# Side-chain replacements in a nanobody against NbdA

The target is the GGDEF domain of the cyclic di-GMP phosphodiesterase NbdA from Pseudomonas aeruginosa.

Target sequence: KGLAVMFLDLDHFKRINDSLGHDSGDQLLKIVSERIRSVLRDSDVVARFAGDEFCVLADLTQDHEAHILSQRLMQKMKEPIALDGRTLVMTASVGVSLYPNDGEQCEELLKNAGLALHQSKACGRNNAQFFSR

Starting nanobody, numbered sequentially along the chain: EVQVVESGGGLVQPGGSLRLSCAASGFSSKSLGLFMGWYRQAPGNQHERVAIIIDDRFANYPDSVKGRFTISRDNAKNTGYLQMNSLKSEDTAVYYCATHHIISILHFKKYWGQGTQVTVSS

The two are predicted to dock like this:
């Protein structure tokens, strides 16, 4: 019926990754990927792009489900991560666009989710923004 | 860089069927991208989207072809398909496959093929 396109970006990942070794950064991203999948249904899709950027595609039966999912993703990211004898806590920024209201074309949905993610970062990170206008 | 090649077009009678294929290949990618779509262009018209599929699960169609056309993709083969049934003369067009890739946030790439002609005529 509907579809949510979400971009999720790990807050301050470059700084954290620079303080870890290359292998530890890859392990961190693997843990994050597993966490994202743990929140999703089997019918949902997660794909990783550009290191610390993730795209989530989720079927919606009701529009409010996208908000609930975005909040669950952000809360799951806040759980402490044990890595190489350290405990890391991270947050994520999320941008959301909704098919069909925010676009019926692939490029439009992706662009609008990306703009919403930019707004999330501009508003202080660690939040989810839905595309408007 | 990704190369896209369409095939399977031809001449059919009204009411007939065709199955189009979209083969994608690239130097660093093994996928058809996140989104894959079929578009068509008749002479004098703009491109019209006739099908889109997100990954291999979420397909959408405009009303003009809904129920007659089915998009699918096989990610293992990097090949997409458009099954066209109950063809009408107004379906006559060059059909193009496009693949859509995310490079980074707000940086997307789209690759088109050369197109394959579909002609529906008695």
């Amino acid at each position: 019926k509907g579809l949510a396109v979400m971009f999720l970006d790990l807050d301050h990942f470059k700084r954290i990754n620079d303080s870890l070794g290359h292998d530890s950064g890859d392990q961190l991203l693997k843990i994050v990927s597993e966490r994202i999948r743990s929140v999703l249904r089997d019918s949902d899709v997660v794909a990783r792009f550009a290191g610390d950027e993730f795209c989530v595609l989720a079927d919606l039966t009701q529009d409010h489900e996208a908000h609930i999912l975005s909040q669950r993703l952000m809360q799951k990211m806040k759980e402490p991560i044990a890595l190489d004898g350290r405990t890391l806590v991270m947050t994520a920024s999320v941008g959301v666009s909704l098919y069909p209201n925010d676009g019926e074309q692939c490029e439009e949905l992706l662009k609008n989710a990306g703009l919403a993610l930019h707004q999330s970062k501009a508003c202080g990170r660690n939040n989810a923004q839905f595309f408007s206008r | 860089e990704v190369q896209v090649v369409e095939s399977g077009g031809g001449l059919v009678q009204p009411g007939g069927s065709l199955r189009l294929s979209c083969a994608a290949s690239g130097f660093s990618s093994k996928s058809l991208g996140l989104f894959m779509g079929w578009y068509r262009q008749a002479p004098g018209n703009q491109h019209e989207r006739v099908a889109i599929i997100i990954d291999d699960r979420f397909a959408n169609y405009p009303d003009s072809v809904k129920g007659r056309f089915t998009i699918s993709r096989d990610n293992a083969k990097n090949t997409g398909y458009l099954q066209m049934n109950s063809l009408k003369s107004e379906d006559t067009a060059v059909y193009y496959c496009a693949t859509h890739h995310i490079i980074s946030i707000l940086h997307f790439k789209k690759y088109w093929g050369q197109g394959t002609q579909v002609t529906v005529s008695s």

All structures and binding effects described here are computed estimates that experiments would have to confirm.

1. The replacement N60D, in CDR2, leaves predicted binding about the same. Asparagine and aspartate both rest against target Y99 and hydrogen-bond to it, so their shared shape may matter more than their difference in charge. Elsewhere, binder I54 gains contact with target L3, while binder R57 loses its hydrogen bond to the backbone of target D42. The starting nanobody remains the best design so far.

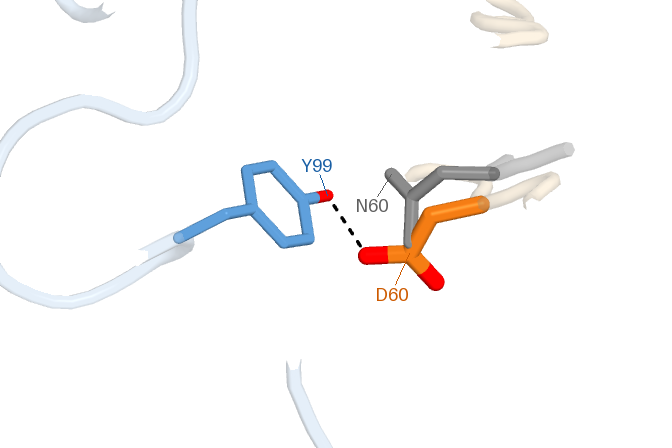
N60D beside target Y99, with the old side chain in gray, the new one in orange and the target residue in blue. Here and below, any dashes link polar atoms that lie close in one sampled model; the description keeps to bonds found in a majority of the models.

2. With L34I in CDR1, predicted binding is slightly weaker, and leucine stays. L34 lies against the target strand residues C55 and L57, whereas the isoleucine design cannot be placed reliably. The two side chains are equal in size, but isoleucine branches next to the backbone, which may suit this surface less well.

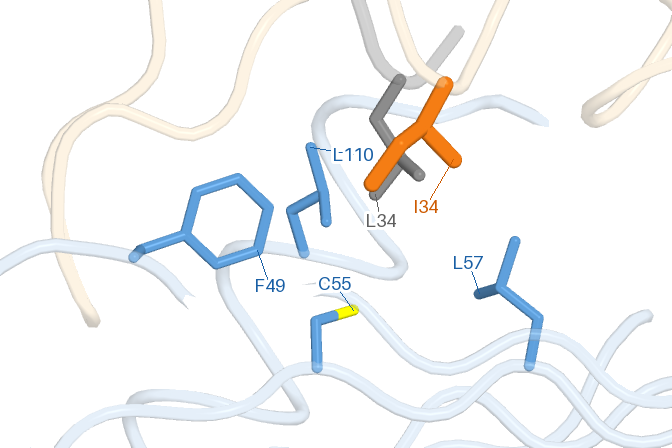
L34I with target F49, C55, L57 and L110.

3. L106N, in CDR3, weakens predicted binding and is dropped. The leucine covers target K111, G114, L115 and H118 along a helix. How the asparagine design sits is uncertain, but a polar amide is plausibly a poor substitute on this partly nonpolar surface, where it would have to shed water.

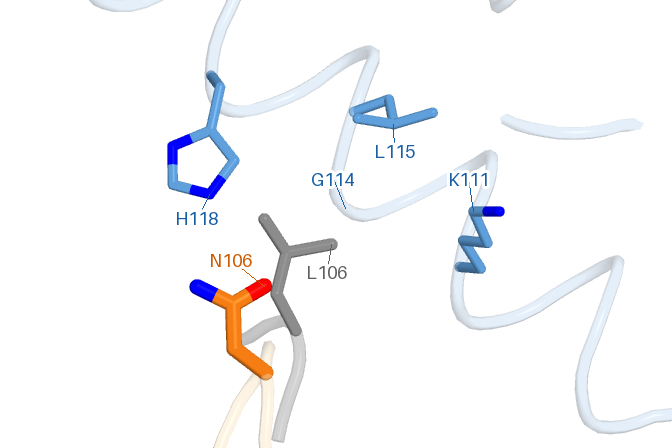
L106N with target K111, G114, L115 and H118.

4. Predicted binding is weaker with I105F in CDR3, so isoleucine is retained. I105 touches target F7, E53, G114 and L117, between strands and a helix, and its backbone hydrogen-bonds to E53. Phenylalanine yields no dependable arrangement, which leaves the cause open, though adding nonpolar bulk appears insufficient to improve the fit.

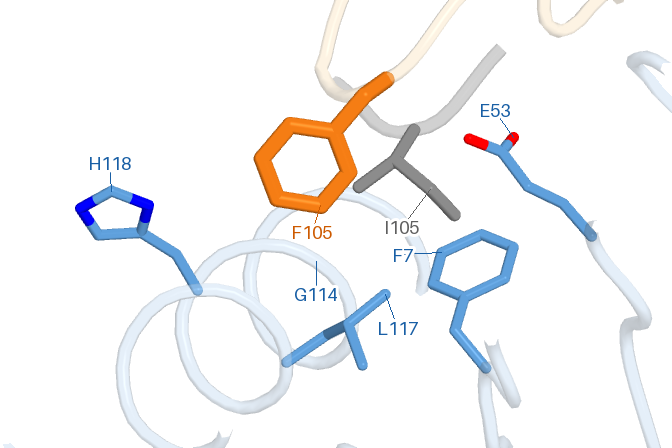
I105F with target F7, E53, G114, L117 and H118.

5. The CDR2 replacement I52Y gives weaker predicted binding and is set aside. I52 meets the target helix residue C106, a small and fairly nonpolar partner. A tyrosine ring may be hard to accommodate there, although the modelled complex is too uncertain to show a clash.

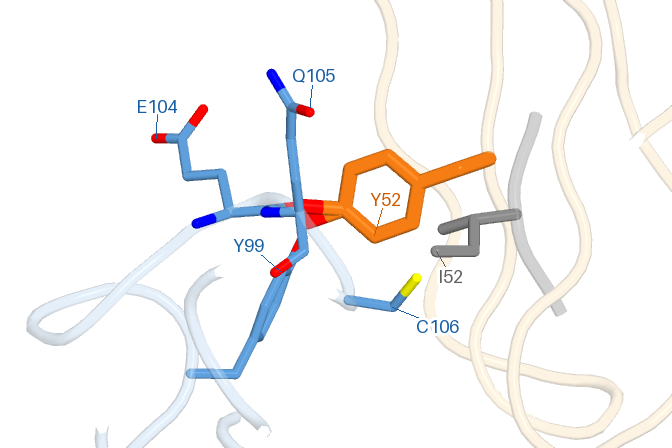
I52Y with target Y99, E104, Q105 and C106.

6. For I105P, predicted binding is weaker, and the design is discarded. The backbone of I105 hydrogen-bonds to target E53, while proline has no trustworthy placement. Proline lacks a backbone amide hydrogen and restricts the shape of a loop, so it could disrupt both that bond and the surrounding contacts.

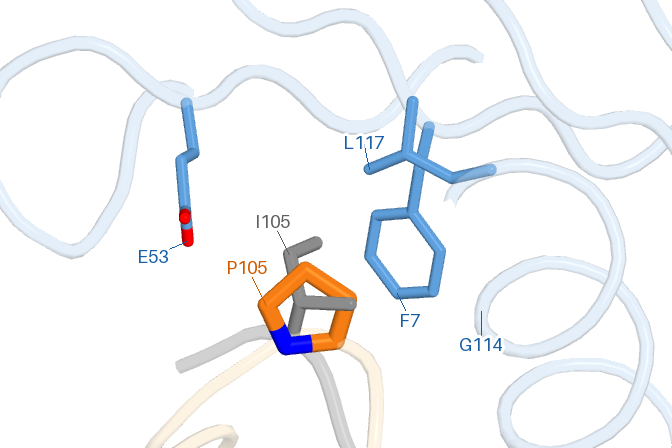
I105P with target F7, E53, G114 and L117.

7. I105V makes no appreciable difference to predicted binding. Valine keeps the contacts with target F7, E53, G114 and L117, preserves the backbone hydrogen bond and also touches target F49. The extra carbon of isoleucine therefore seems to contribute little. The starting nanobody is still the best design so far.

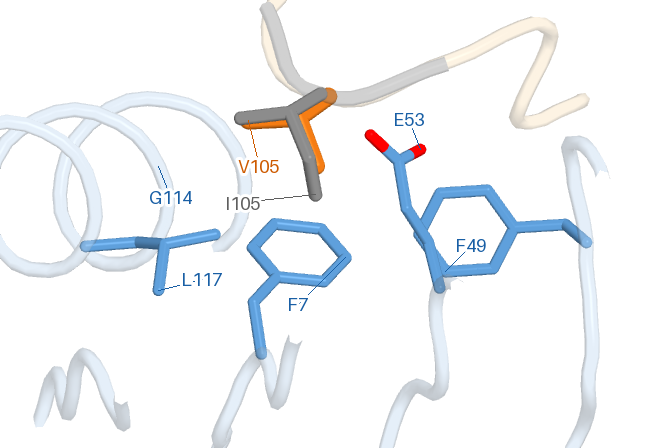
I105V with target F7, F49, E53, G114 and L117.

8. With N60Y, predicted binding is stronger. The asparagine's hydrogen bond and contact with target Y99 disappear, and the tyrosine only grazes target L3 and D59. That bond thus appears dispensable, but such light new contacts do not explain the gain. N60Y is carried forward in the best design so far.

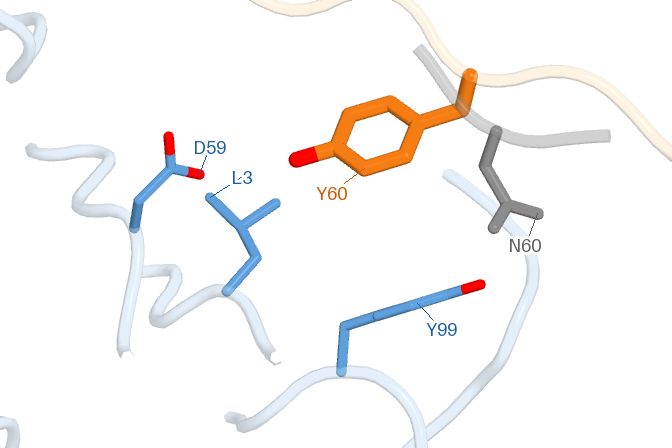
N60Y with target L3, D59 and Y99.

9. Adding D55N in CDR2 makes predicted binding weaker, so aspartate stays. D55 only brushes target V45, and the asparagine design has no well-defined position on the target. That slight contact cannot account for the loss. Since the replacement keeps the shape, the negative charge may matter, perhaps in organizing the loop.

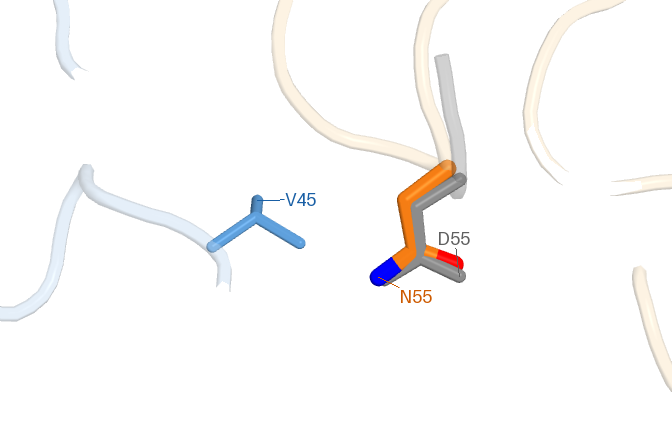
D55N with target V45.

10. L34V leads to weaker predicted binding and is not kept. Valine touches target L57 as leucine does, but binder I54 loses that same partner, and binder R57 lets go of target D42 and V45. Binder K30 also comes close to the like-charged target R48. Together with L34I, this suggests that branching next to the backbone is a poor match for position 34.

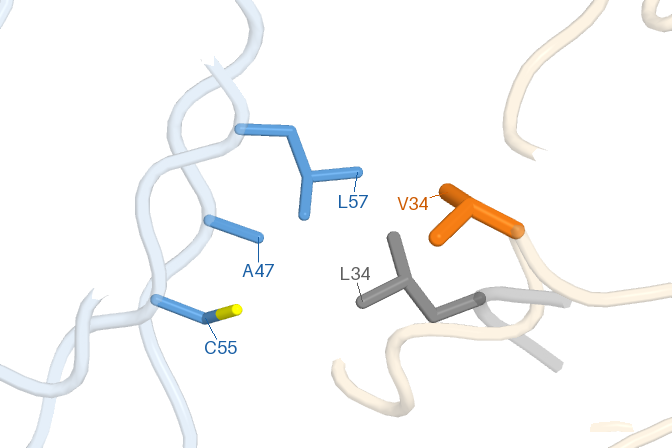
L34V with target A47, C55 and L57.

11. I105P, now made alongside Y60, weakens predicted binding relative to the best design so far. Isoleucine here contacts target F7, F49, E53, G114 and L117 and retains its backbone bond to E53. The proline design again cannot be positioned with confidence, consistent with a backbone problem that the CDR2 change does not relieve, and it is dropped.

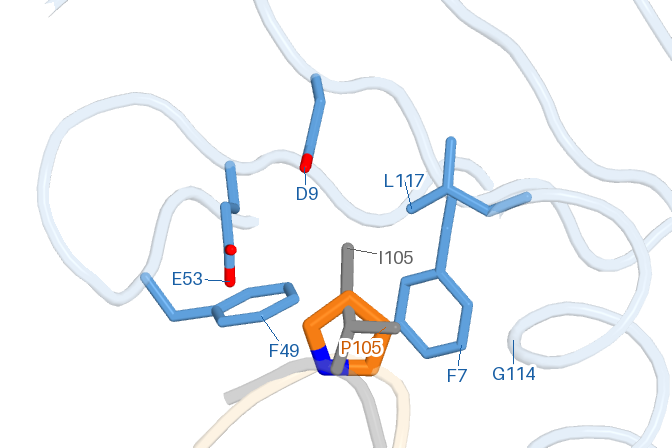
I105P with target F7, D9, F49, E53, G114 and L117.

12. Predicted binding becomes weaker with H101R in CDR3, and histidine is retained. Neither side chain touches the target consistently, so the effect is probably indirect. Although some contacts form elsewhere, neighboring binder I102 loses target L110, and binder I105 loses its backbone bond to target E53. Position 101 may help present the loop.

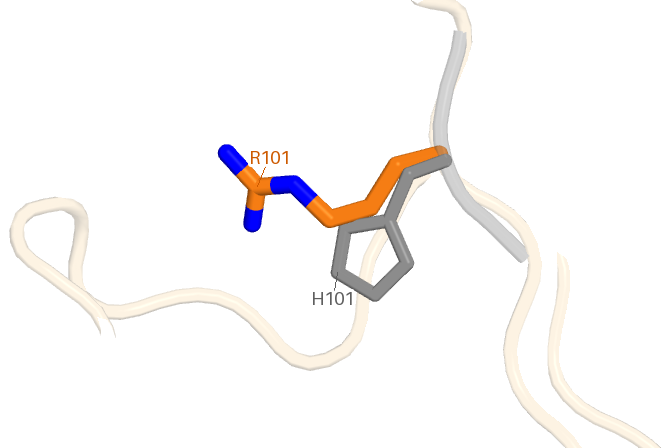
H101R, with no target residue close enough to be drawn.

13. The CDR3 replacement H100A makes predicted binding far weaker and is rejected. In the best design so far, H100 hydrogen-bonds to the target helix residue E107. Alanine's methyl group can neither form that bond nor fill the space of the ring, and either loss may be why no reliable complex emerges.

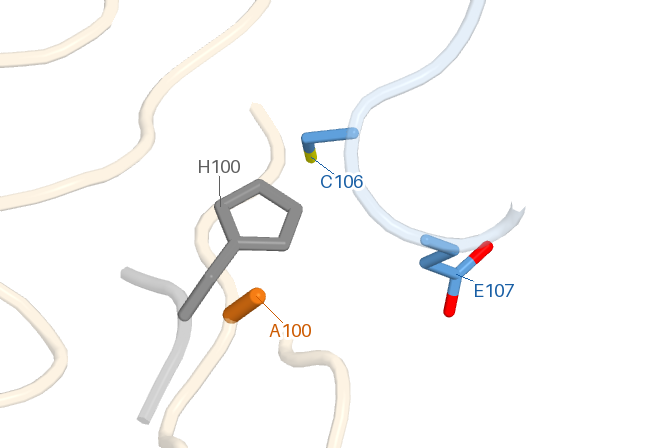
H100A with target C106 and E107.

14. For I105Y, predicted binding is far stronger. Tyrosine keeps target F7, E53, G114 and L117 and the backbone bond to E53, gives up target F49, and reaches along the helix to target H118 and K121. Binder Y60 also gains a hydrogen bond to target D59, while binder L106 loses target K111 and G114. Given the earlier result with phenylalanine, the hydroxyl probably matters, perhaps by suiting the ring's tip to polar neighbors. I105Y joins N60Y in the best design so far.

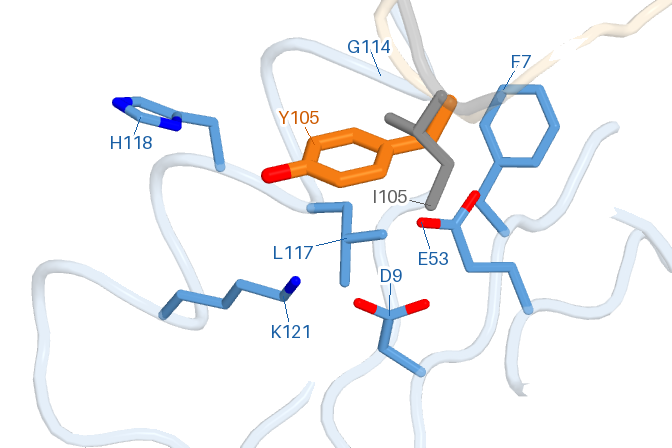
I105Y with target F7, D9, E53, G114, L117, H118 and K121.

15. F35I, in CDR1, strengthens predicted binding and is carried forward with N60Y+I105Y. Isoleucine keeps the contacts with target C106 and L110 but no longer reaches target L57. The smaller nonpolar side chain may let its neighbors settle: binder L34 gains target A47, binder I54 gains target V45, and framework R49 hydrogen-bonds to target Y99, although binder I52 leaves target C106.

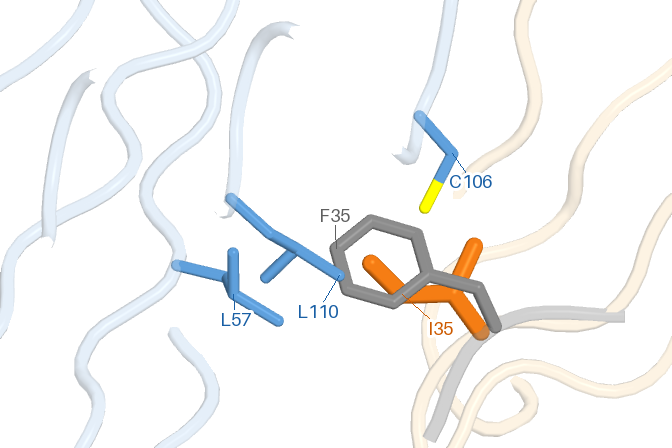
F35I with target L57, C106 and L110.

16. With D56N in CDR2, predicted binding is weaker, so aspartate remains. Neither residue has a lasting target contact that would explain this. Nearby, binder F58 loses target A58, binder Y60 loses target L3, and binder R49 loses its bond to target Y99, which hints at a shift in how CDR2 sits.

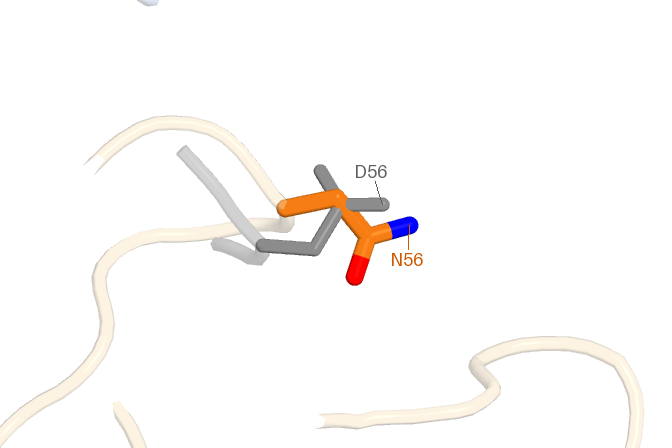
D56N, with no target residue near enough to be shown.

17. Predicted binding is far weaker with R57G in CDR2, and the design is discarded. The arginine hydrogen-bonds to the backbone of target D42, in a loop, and leans on target V45. Glycine gives no credible placement. It removes the side chain and adds flexibility, which may release this edge of the interface.

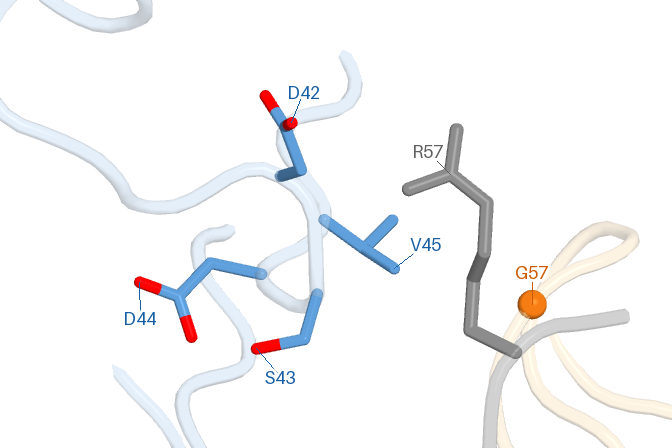
R57G with target D42, S43, D44 and V45.

18. Y105F makes predicted binding far weaker, so tyrosine stays. Y105 stretches from target F7 and E53 to H118 and K121, whereas the phenylalanine design has no secure position. Only the hydroxyl differs, which supports its importance, although no specific hydrogen bond from that group is identified.

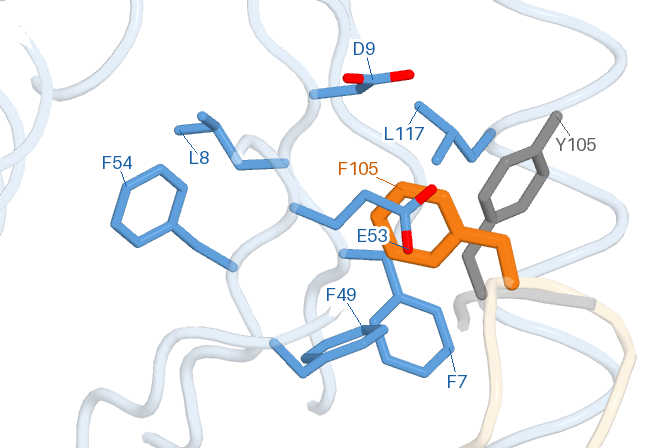
Y105F with target F7, L8, D9, F49, E53, F54 and L117.

The best design overall is F35I+N60Y+I105Y, with a confidently modelled interface and far stronger predicted binding than the starting nanobody.

Final sequence: EVQVVESGGGLVQPGGSLRLSCAASGFSSKSLGLIMGWYRQAPGNQHERVAIIIDDRFAYYPDSVKGRFTISRDNAKNTGYLQMNSLKSEDTAVYYCATHHIISYLHFKKYWGQGTQVTVSS

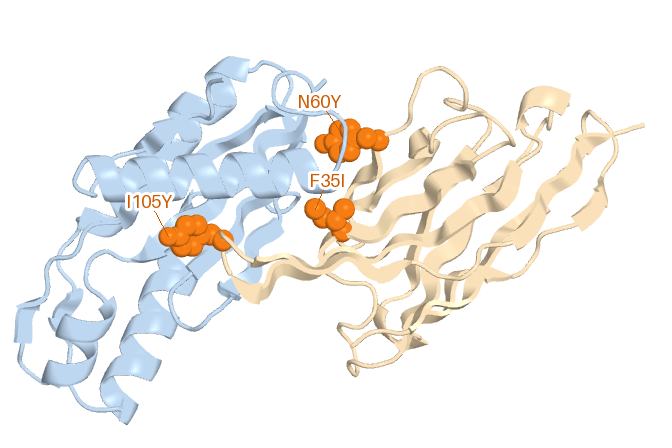
The whole final complex, with the target in pale blue, the binder in pale orange and the side chains of F35I+N60Y+I105Y as orange spheres.

For this target, the predictions favor a nonpolar center bordered by polar anchors. In CDR3, they favor tyrosine at 105, spanning target F7 and the helix out to K121 while its backbone bonds to target E53. Binder I102 and F108 cover target F7 and L110, though neither is varied. In CDR1, leucine is preferred at 34, against the target strands, and isoleucine at 35, against target C106 and L110. Around this center, the predictions favor histidine at 100, arginine at 57 for the backbone of target D42, and tyrosine at 60, which in the final model touches target L3 and Y99 and hydrogen-bonds to target D59 and the backbone of target G2.

On the binder, the predictions disfavor proline or phenylalanine at 105, branching next to the backbone at 34, tyrosine at 52, asparagine at 106, and cutting back the side chains at 57 or 100. They also favor keeping binder D55, D56 and H101, where the replacements tried weaken predicted binding even though these residues have little or no contact with the target.